The target was small ribosomal subunit protein uS17 from Clostridium botulinum.

Target sequence: MERTLRKKRTGRVVSDKMDKTVVVAVETKVRHPLYGKTINKTTKFKVHDEKNEAKINDRVLIMETRPLSKDKRWRLVEIVEKAK

Starting antibody Fv, numbered sequentially along each chain: VH: QITLKESGPTLVKPTQTLTLTCTVSGFSLTSYNVNWIRQPPGKALEWLGVIKKGGRKRYNAAFMSRLTITKDNSKNQVVLTMNNMDPVDTATYYCARESEDDLTFFLDYWGQGTLVTVSS VL: DIQMTQSPSSLSASVGDRVTITCKASQDLYTNVAWYQQKPGKAPKLLIYDASKRYTGVPDRFSGSGYGTDFTFTISSLQPEDIATYFCQQTASKSYTFGQGTKLEIK

This is the structural model for those sequences.
């Protein structure tokens, strides 16, 4: 039985333009190497959304998966909070 | 050199079907999405739809009942068909290439446009 | 649809002036805004994408800024060849929408 630790992230949908794919911006907190204080870093991910469920500004849980395409290694797990 | 050029009739009667061809050069239709946009005289640009590099289409909901976009990758042609034309559809029609980057989108090359007048 | 409200609708300025045009979106767009120049009788030309990035070959007098719902386009020193209509575009959603444009004239 293979057991893999798949990374999960929470982020905000910043584009829903593509079919079955959303762009999700994920903020991470990293320690500034010189000043020691926490800073935010934003990374965009292409996220597979098979049912086209996620919309702009939804907060979503995403999970790392095997490559689905050249640059798509994440999939939608659930919509945590729908945009207003 | 990247170019797009719209061709087709410049005068169409009400109720007729408009067919416009966008001929592209300098890039492959298998690598880039192509959009159709129109601009009524003196008015804002209106996005009509896109045909994606993989062949899938998306249309503006306001036009989707009468709009069809197709392409032929080997001929470098994207074709817009719009049924039941009305005088309010008088506009300059453009095709435009979309960015290759799937994280950031923009329309980097546009055709010169063709004015289509819908009049009896 | 996401509405893009652009202001002013027209403006007149002198060569060398700093010109500022704004777009306000009806929804948070992150940085998903592009700016285009359209000279009379010509097709639009891309100037700025992703709110603030200049497209290749665009002079550095053209700049953009903004995040969320409020976006600004600036010409730092107006040149005679900058006579055009300028418009913003949201690039976030499945159905692109454009601002109504700002007609820029030289005094």
């Amino acid at each position: 039985m293979e057991r893999t630790l798949r990374k999960k992230r929470t982020g905000r949908v910043v584009s829903d333009k593509m079919d079955k794919t959303v762009v999700v911006a994920v903020e991470t907190k990293v320690r500034h190497p010189l000043y020691g204080k926490t800073i935010n870093k934003t990374t965009k991910f292409k996220v597979h959304d098979e049912k086209n469920e996620a919309k702009i500004n939804d907060r979503v849980l995403i999970m790392e998966t095997r490559p689905l395409s050249k640059d798509k290694r994440w999939r939608l797990v659930e919509i945590v909070e729908k945009a207003k | 050199q990247i170019t797009l050029k719209e061709s087709g009739p410049t005068l169409v009667k009400p109720t007729q079907t408009l067919t416009l061809t966008c001929t592209v050069s300098g890039f492959s239709l298998t690598s880039y999405n192509v959009n159709w946009i129109r601009q009524p005289p003196g008015k804002a640009l209106e996005w009509l739809g896109v045909i994606k590099k993989g062949g899938r289409k998306r249309y503006n909901a306001a036009f989707m009942s009468r709009l069809t976009i197709t392409k032929d990758n080997s001929k470098n042609q994207v074709v817009l068909t719009m049924n039941n034309m009305d005088p309010v559809d008088t506009a300059t029609y453009y095709c435009a290439r979309e960015s290759e980057d799937d994280l950031t989108f923009f329309l980097d090359y546009w055709g010169q446009g063709t004015l289509v007048t819908v009049s009896s | 649809d996401i509405q893009m409200t652009q202001s002013p609708s027209s403006l007149s300025a002198s060569v060398g002036d700093r010109v500022t045009i704004t777009c306000k979106a009806s929804q948070d767009l992150y940085t998903n805004v592009a700016w285009y120049q359209q000279k009379p009788g010509k097709a639009p030309k891309l100037l700025i994408y992703d709110a603030s990035k200049r497209y290749t070959g665009v002079p550095d007098r053209f700049s953009g800024s903004g995040y969320g719902t409020d976006f600004t386009f600036t010409i730092s020193s107006l040149q005679p060849e900058d006579i055009a209509t300028y418009f913003c575009q949201q690039t976030a959603s499945k159905s692109y929408t454009f601002g109504q444009g700002t007609k820029l004239e030289i005094k």

All structures and all differences in binding were computed, and none was measured.

Heavy L103D + light Y30H was far inferior by the score to the starting design, which served as the baseline. Heavy Leu103 in CDR-H3 had rested against target Val23, Lys44 and Lys46, and light Tyr30 in CDR-L1 against target Val14 and Lys44. The mutant could not be placed reliably, possibly because both changes removed nonpolar surface.

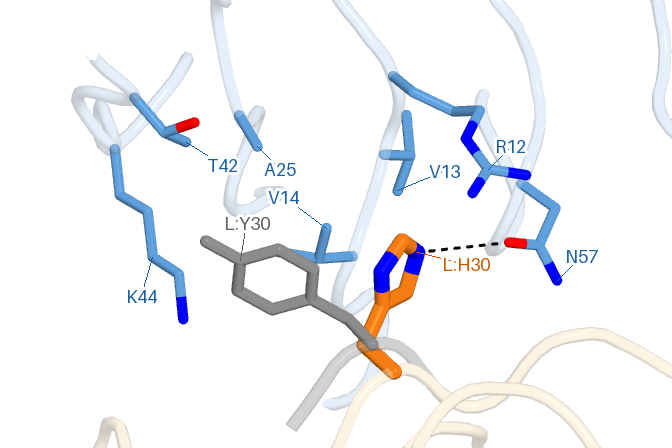
Light Y30H near target Val14 and Lys44, with the old side chain gray, the new one orange and target residues blue. Here and below, any dashes link polar atoms that lie close in one sampled model; a bond that most other predictions lack is treated as absent in the text.

Predicted affinity was also far lower for heavy R56Y + light D50W. Heavy Arg56 in CDR-H2 had formed a salt bridge with target Asp19, whereas light Asp50 in CDR-L2 had only grazed target Lys44. No dependable complex emerged, so the lost charge pair and the added bulk both remained possible causes.

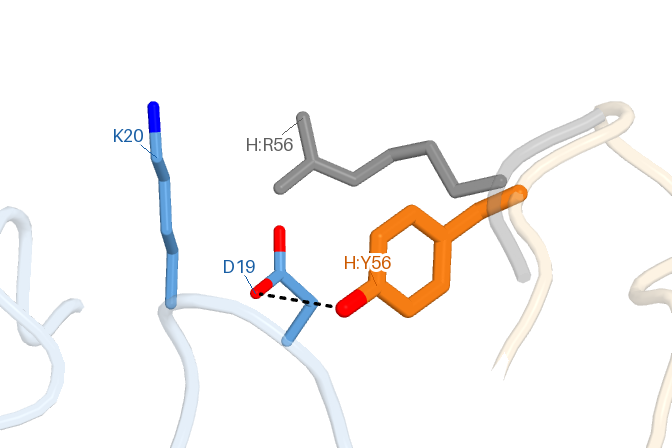
Heavy R56Y beside target Asp19 and Lys20.

Heavy N33D + K52W was far superior by the score and became the baseline. In CDR-H1, Asp33 turned a marginal contact with target Lys17 into a salt bridge. In CDR-H2, Trp52 lay against target Met18 and Asp19, which the lysine had hardly reached, and heavy Phe105 gained contact with target Val23. Better charge matching and broader packing probably helped, although the two changes were not separated.

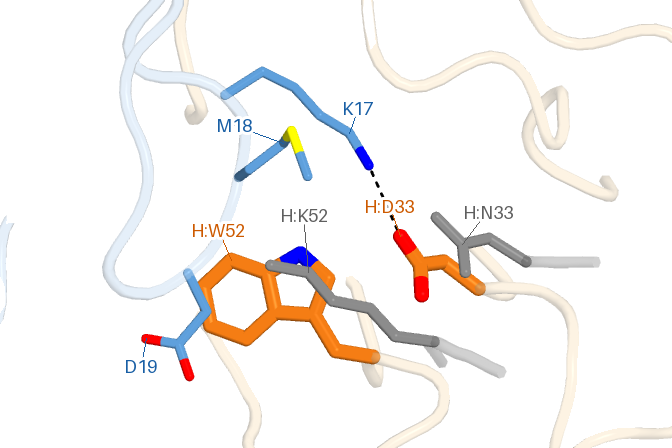
Heavy N33D + K52W with target Lys17, Met18 and Asp19.

Heavy F105L + light Y30A + N32D + Y96M had far lower predicted affinity and gave no reliable model. Heavy Phe105 had covered target Ser15, Lys17, Met18 and Val23. Light Tyr30 and Asn32 had engaged target Val14, the latter by a hydrogen bond to its backbone, and light Tyr96 had flanked target Lys17. Removing three aromatic rings together probably cost substantial packing.

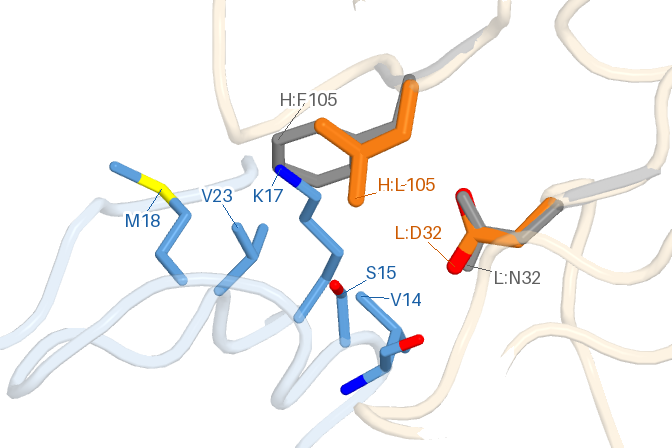
Heavy F105L + light N32D laid onto the baseline pose, near target Val14, Lys17 and Met18.

By the score, light T91Y + A92N was far inferior. In CDR-L3, Thr91 had skimmed target Ser15 and Lys17, while Ala92 had touched target Ile56 and hydrogen-bonded through its backbone to target Ser15, Asp16 and Lys17. Larger side chains may have disturbed this close approach, but the mutant's placement was uncertain.

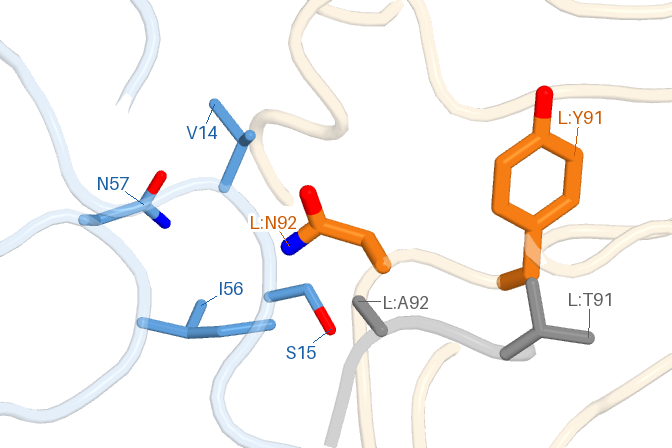
Light T91Y + A92N near target Val14, Ser15 and Ile56.

Heavy D102W + L103G gave higher predicted affinity and was carried forward. Heavy Asp102 had paired with target Lys46 but also sat near the like charge of target Asp71. The tryptophan instead lay along target Lys44, Phe45 and Lys46, and heavy Glu100 took up a salt bridge to that last residue. The glycine gave up the leucine's packing, and heavy Phe105 lost target Val23. Gly103 may have let CDR-H3 settle differently, though its contribution was not isolated.

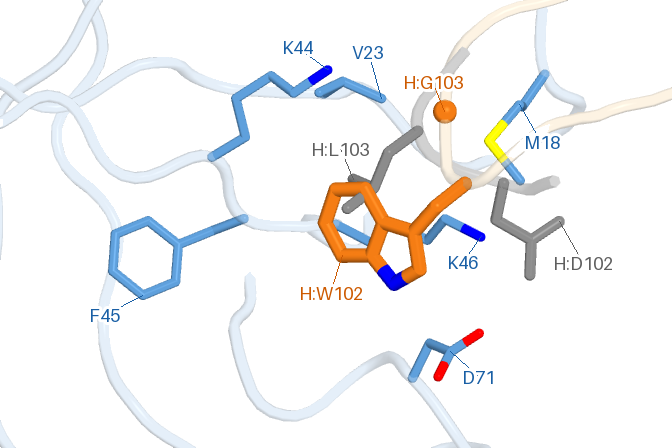
Heavy D102W + L103G with target Val23, Lys44, Phe45, Lys46 and Asp71.

Heavy R58H + E98D + W102D + light K94F was superior by the score and became the baseline. Heavy Asp98 kept the salt bridge to target Lys17, the restored heavy Asp102 made a backbone hydrogen bond to target Lys44, and heavy position 58 had no persistent contact before or after. Light Phe94 lost a hydrogen bond to target Asp16 but stayed against target Lys17, which gained one from light Tyr96. Heavy Phe105 regained target Val23. Removing a positive charge beside target Lys17 was one plausible benefit.

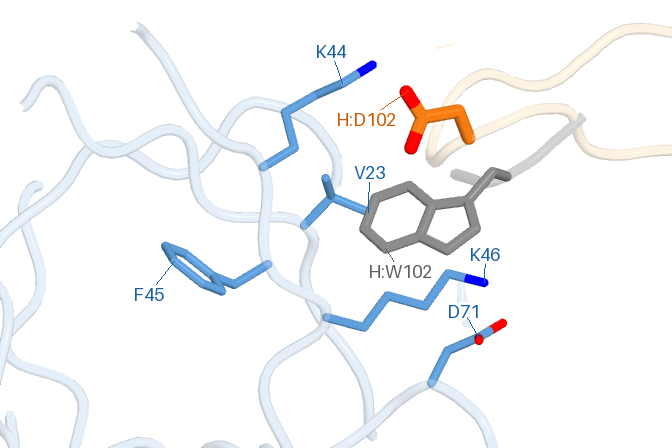
Heavy W102D beside target Lys44, Phe45 and Lys46.

With heavy W52Y + light Y30H + N32K + T91S, predicted affinity was far lower. Heavy Trp52 had hydrogen-bonded to the backbone of target Lys17 and covered target Met18 and Asp19. Light Tyr30 and Asn32 had held target Val14, while light Thr91 had made little contact. Both patches may have suffered, but no trustworthy structure was available to show it.

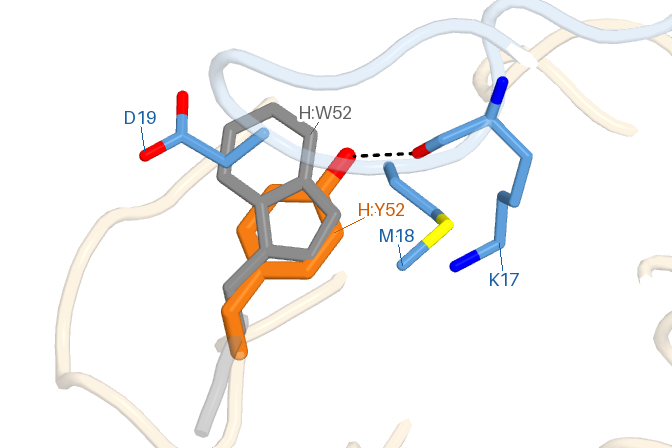
Heavy W52Y with target Lys17, Met18 and Asp19.

Heavy G103R + light Y30V was inferior by the score. Heavy Arg103 reached target Lys44 and Lys46 and paired with target Asp71, and light Val30 still touched target Val14. However, heavy Asp33 lost its salt bridge to target Lys17, and heavy Asp102 its hydrogen bond to target Lys44. These losses apparently outweighed the new contacts.

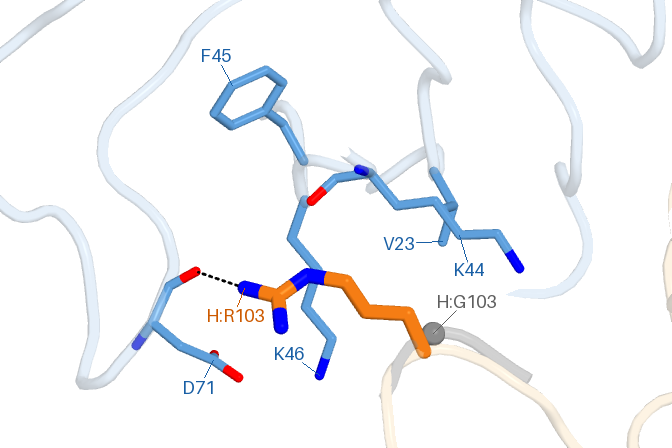
Heavy G103R among target Lys44, Lys46 and Asp71.

Predicted affinity was far lower for heavy G103L + light D28E + A92S + S93R. Heavy Leu103 recovered its packing, light Ser92 added a hydrogen bond to the backbone of target Val14, and light Arg93 paired with target Asp16, albeit near the positive target Lys55. Against this, light Glu28 lost the aspartate's salt bridge to target Arg12, and heavy Asp33, Glu100 and Asp102 lost their bonds to target lysines. Extra packing seemed a poor exchange for these polar contacts.

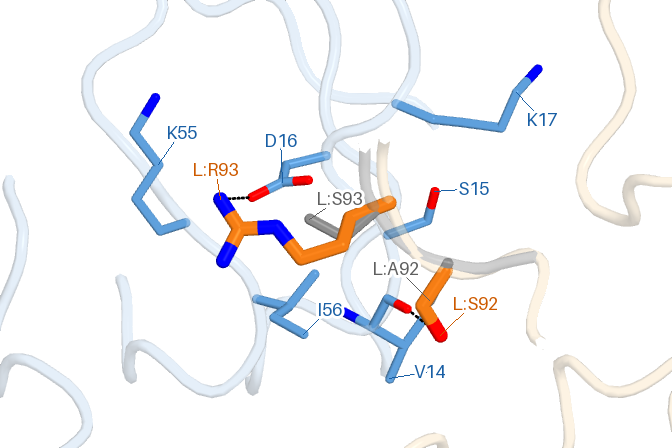
Light A92S + S93R near target Val14, Asp16, Lys55 and Ile56.

Heavy F105E + light S93E proved far inferior by the score and had no well-defined pose. Heavy Phe105 had occupied the patch formed by target Lys17, Met18 and Val23, and light Ser93 had hydrogen-bonded to target Asp16. One carboxylate would thus have faced a largely nonpolar surface and the other an acid, both probably unfavorable.

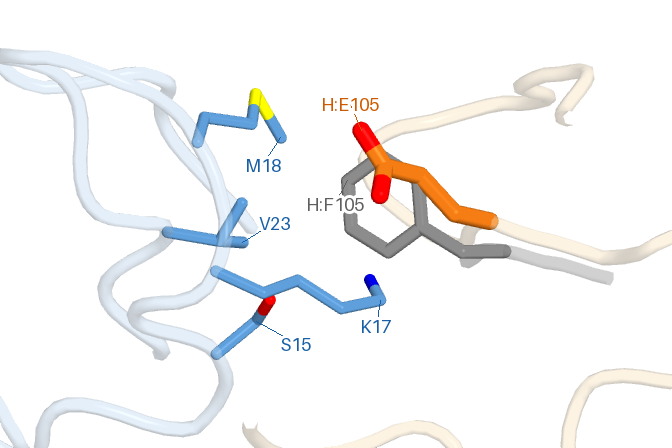
Heavy F105E with target Ser15, Lys17, Met18 and Val23.

Light Y30N + T91Q had far lower predicted affinity. Local contacts changed little, as light Asn30 still met target Val14 and light Gln91 remained peripheral. Elsewhere, heavy Asp33 and Asp102 lost their bonds to target Lys17 and Lys44, and heavy Arg56 moved its packing from target Asp19 to Lys20. This suggested that the light-chain changes had shifted the whole interface.

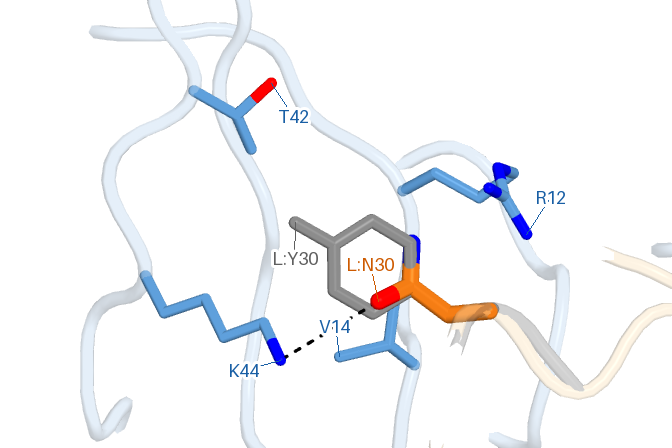
Light Y30N near target Arg12, Val14 and Lys44.

The mutant heavy W52F + E100D + F105Y + light F94K was inferior by the score. Heavy Phe52, lacking the indole NH, made no hydrogen bond to target Lys17 and also lost target Met18. Heavy Tyr105 lost target Val23, and heavy Asp100 kept its salt bridge but lay near target Asp71. Light Lys94 bonded to the target backbone, while light Ser93 and Tyr96 lost their hydrogen bonds. Several small penalties may have accumulated.

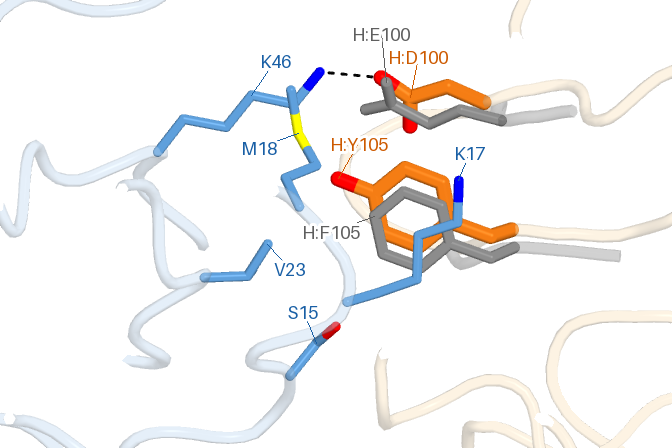
Heavy E100D + F105Y with target Lys17, Met18, Val23 and Lys46.

For heavy R56D + light S93N, predicted affinity was lower. Heavy Asp56 put a negative charge beside target Asp19, where the arginine had formed a salt bridge, while light Asn93 preserved the hydrogen bond to target Asp16. Charge reversal was the likelier cause, although heavy Phe105 also lost target Val23 and light Tyr96 its hydrogen bond to target Lys17.

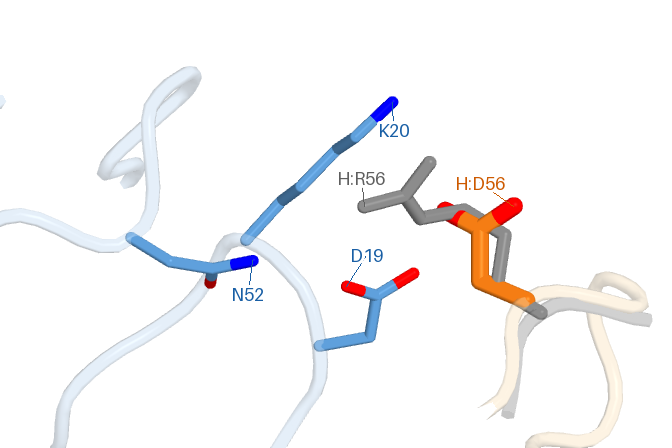
Heavy R56D beside target Asp19, Lys20 and Asn52.

Heavy W52Y + F105Y + light N32F + F94K was inferior to the baseline by the score. Heavy Tyr52 kept the bond to the backbone of target Lys17 but lost target Met18, and heavy Tyr105 again missed target Val23. Light Phe32 exchanged a hydrogen bond for packing against target Val14 and Ser15. Light Lys94 again bonded to the target backbone as light Ser93 and Tyr96 lost their hydrogen bonds. New contacts from heavy Asp102 and light Tyr30 to target Lys44 apparently did not compensate.

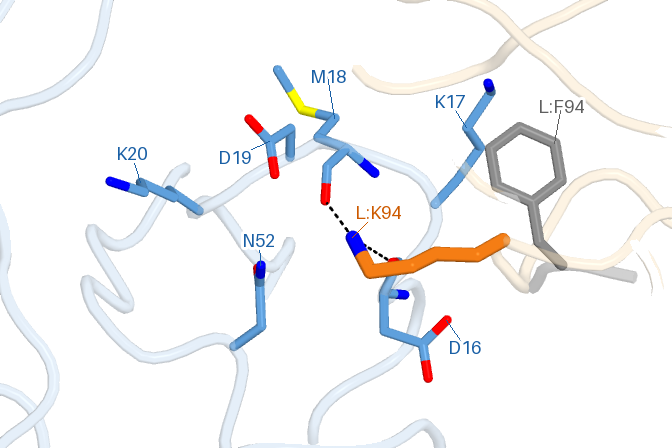
Light F94K near target Asp16, Lys17 and Met18.

Heavy R56S + D98I + light D28G + T91D showed far lower predicted affinity, with no reliable placement. The first three changes removed the salt-bridge partners of target Asp19, Lys17 and Arg12, respectively. That probably mattered more than the change at light Thr91, which had made only glancing contact.

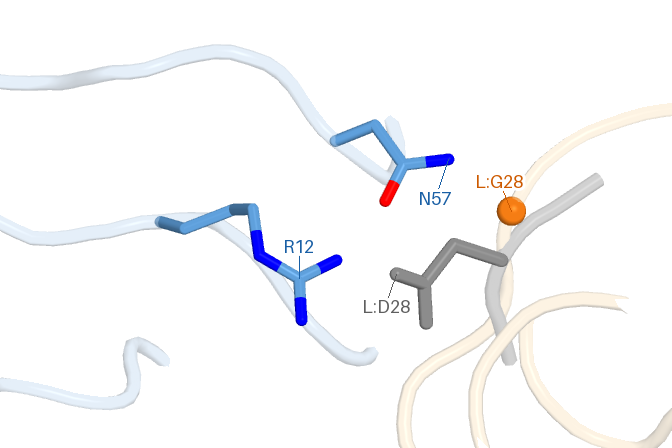
Light D28G with target Arg12 and Asn57.

By the score, heavy W52Y + D98A + F105V + light Y30K was far inferior. Heavy Trp52, Asp98 and Phe105 had all engaged target Lys17, and light Tyr30 had covered target Val14. The complex could not be modelled with confidence, plausibly because that lysine lost an acidic partner and aromatic cover together.

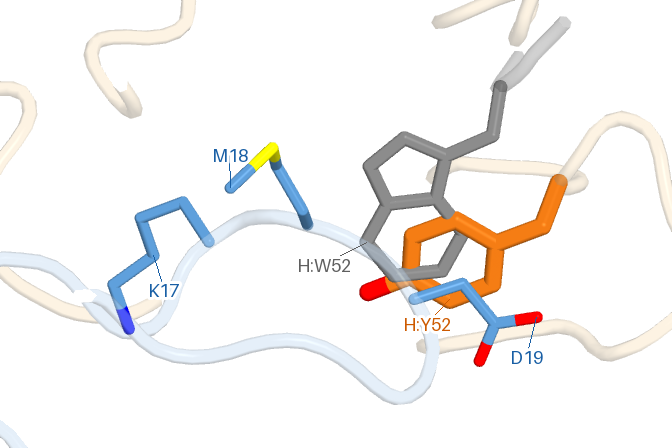
Heavy W52Y beside target Lys17, Met18 and Asp19.

The best design carried heavy N33D + K52W + R58H + E98D + L103G + light K94F. Its predicted affinity was far higher than that of the start, and its interface was modelled with confidence.

Final sequence: VH: QITLKESGPTLVKPTQTLTLTCTVSGFSLTSYDVNWIRQPPGKALEWLGVIWKGGRKHYNAAFMSRLTITKDNSKNQVVLTMNNMDPVDTATYYCARDSEDDGTFFLDYWGQGTLVTVSS VL: DIQMTQSPSSLSASVGDRVTITCKASQDLYTNVAWYQQKPGKAPKLLIYDASKRYTGVPDRFSGSGYGTDFTFTISSLQPEDIATYFCQQTASFSYTFGQGTKLEIK

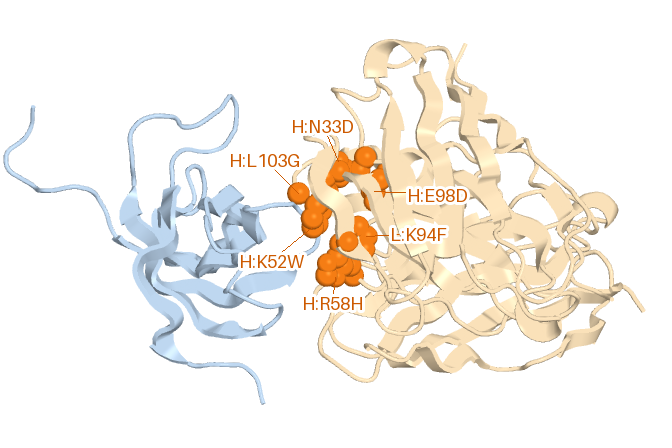
The final complex, with the target pale blue, the binder pale orange and side chains differing from the start as orange spheres.

Overall, the predictions favored a binder that surrounded target Lys17 and Met18 with acids at heavy 33 and 98 and aromatic rings from heavy Trp52 and Phe105 and light Phe94 and Tyr96. Around this center they favored complementary charges, with heavy Arg56 facing target Asp19, heavy Glu100 facing target Lys46, and light Asp28 facing target Arg12. Along target Val14 to Asp16, the preferred residues were light Tyr30 for packing, light Asn32 and Ser93 for hydrogen bonds, and compact light Thr91 and Ala92 for a close backbone approach. Glycine at heavy 103 accompanied the best results despite making little contact.

The predictions disfavored mutants that stripped aromatic rings, set acids against target Asp19 or the Met18 and Val23 patch, enlarged light 91 or 92, or gained packing at the expense of established salt bridges. Because every mutant combined several changes, these preferences for individual positions remained inferences.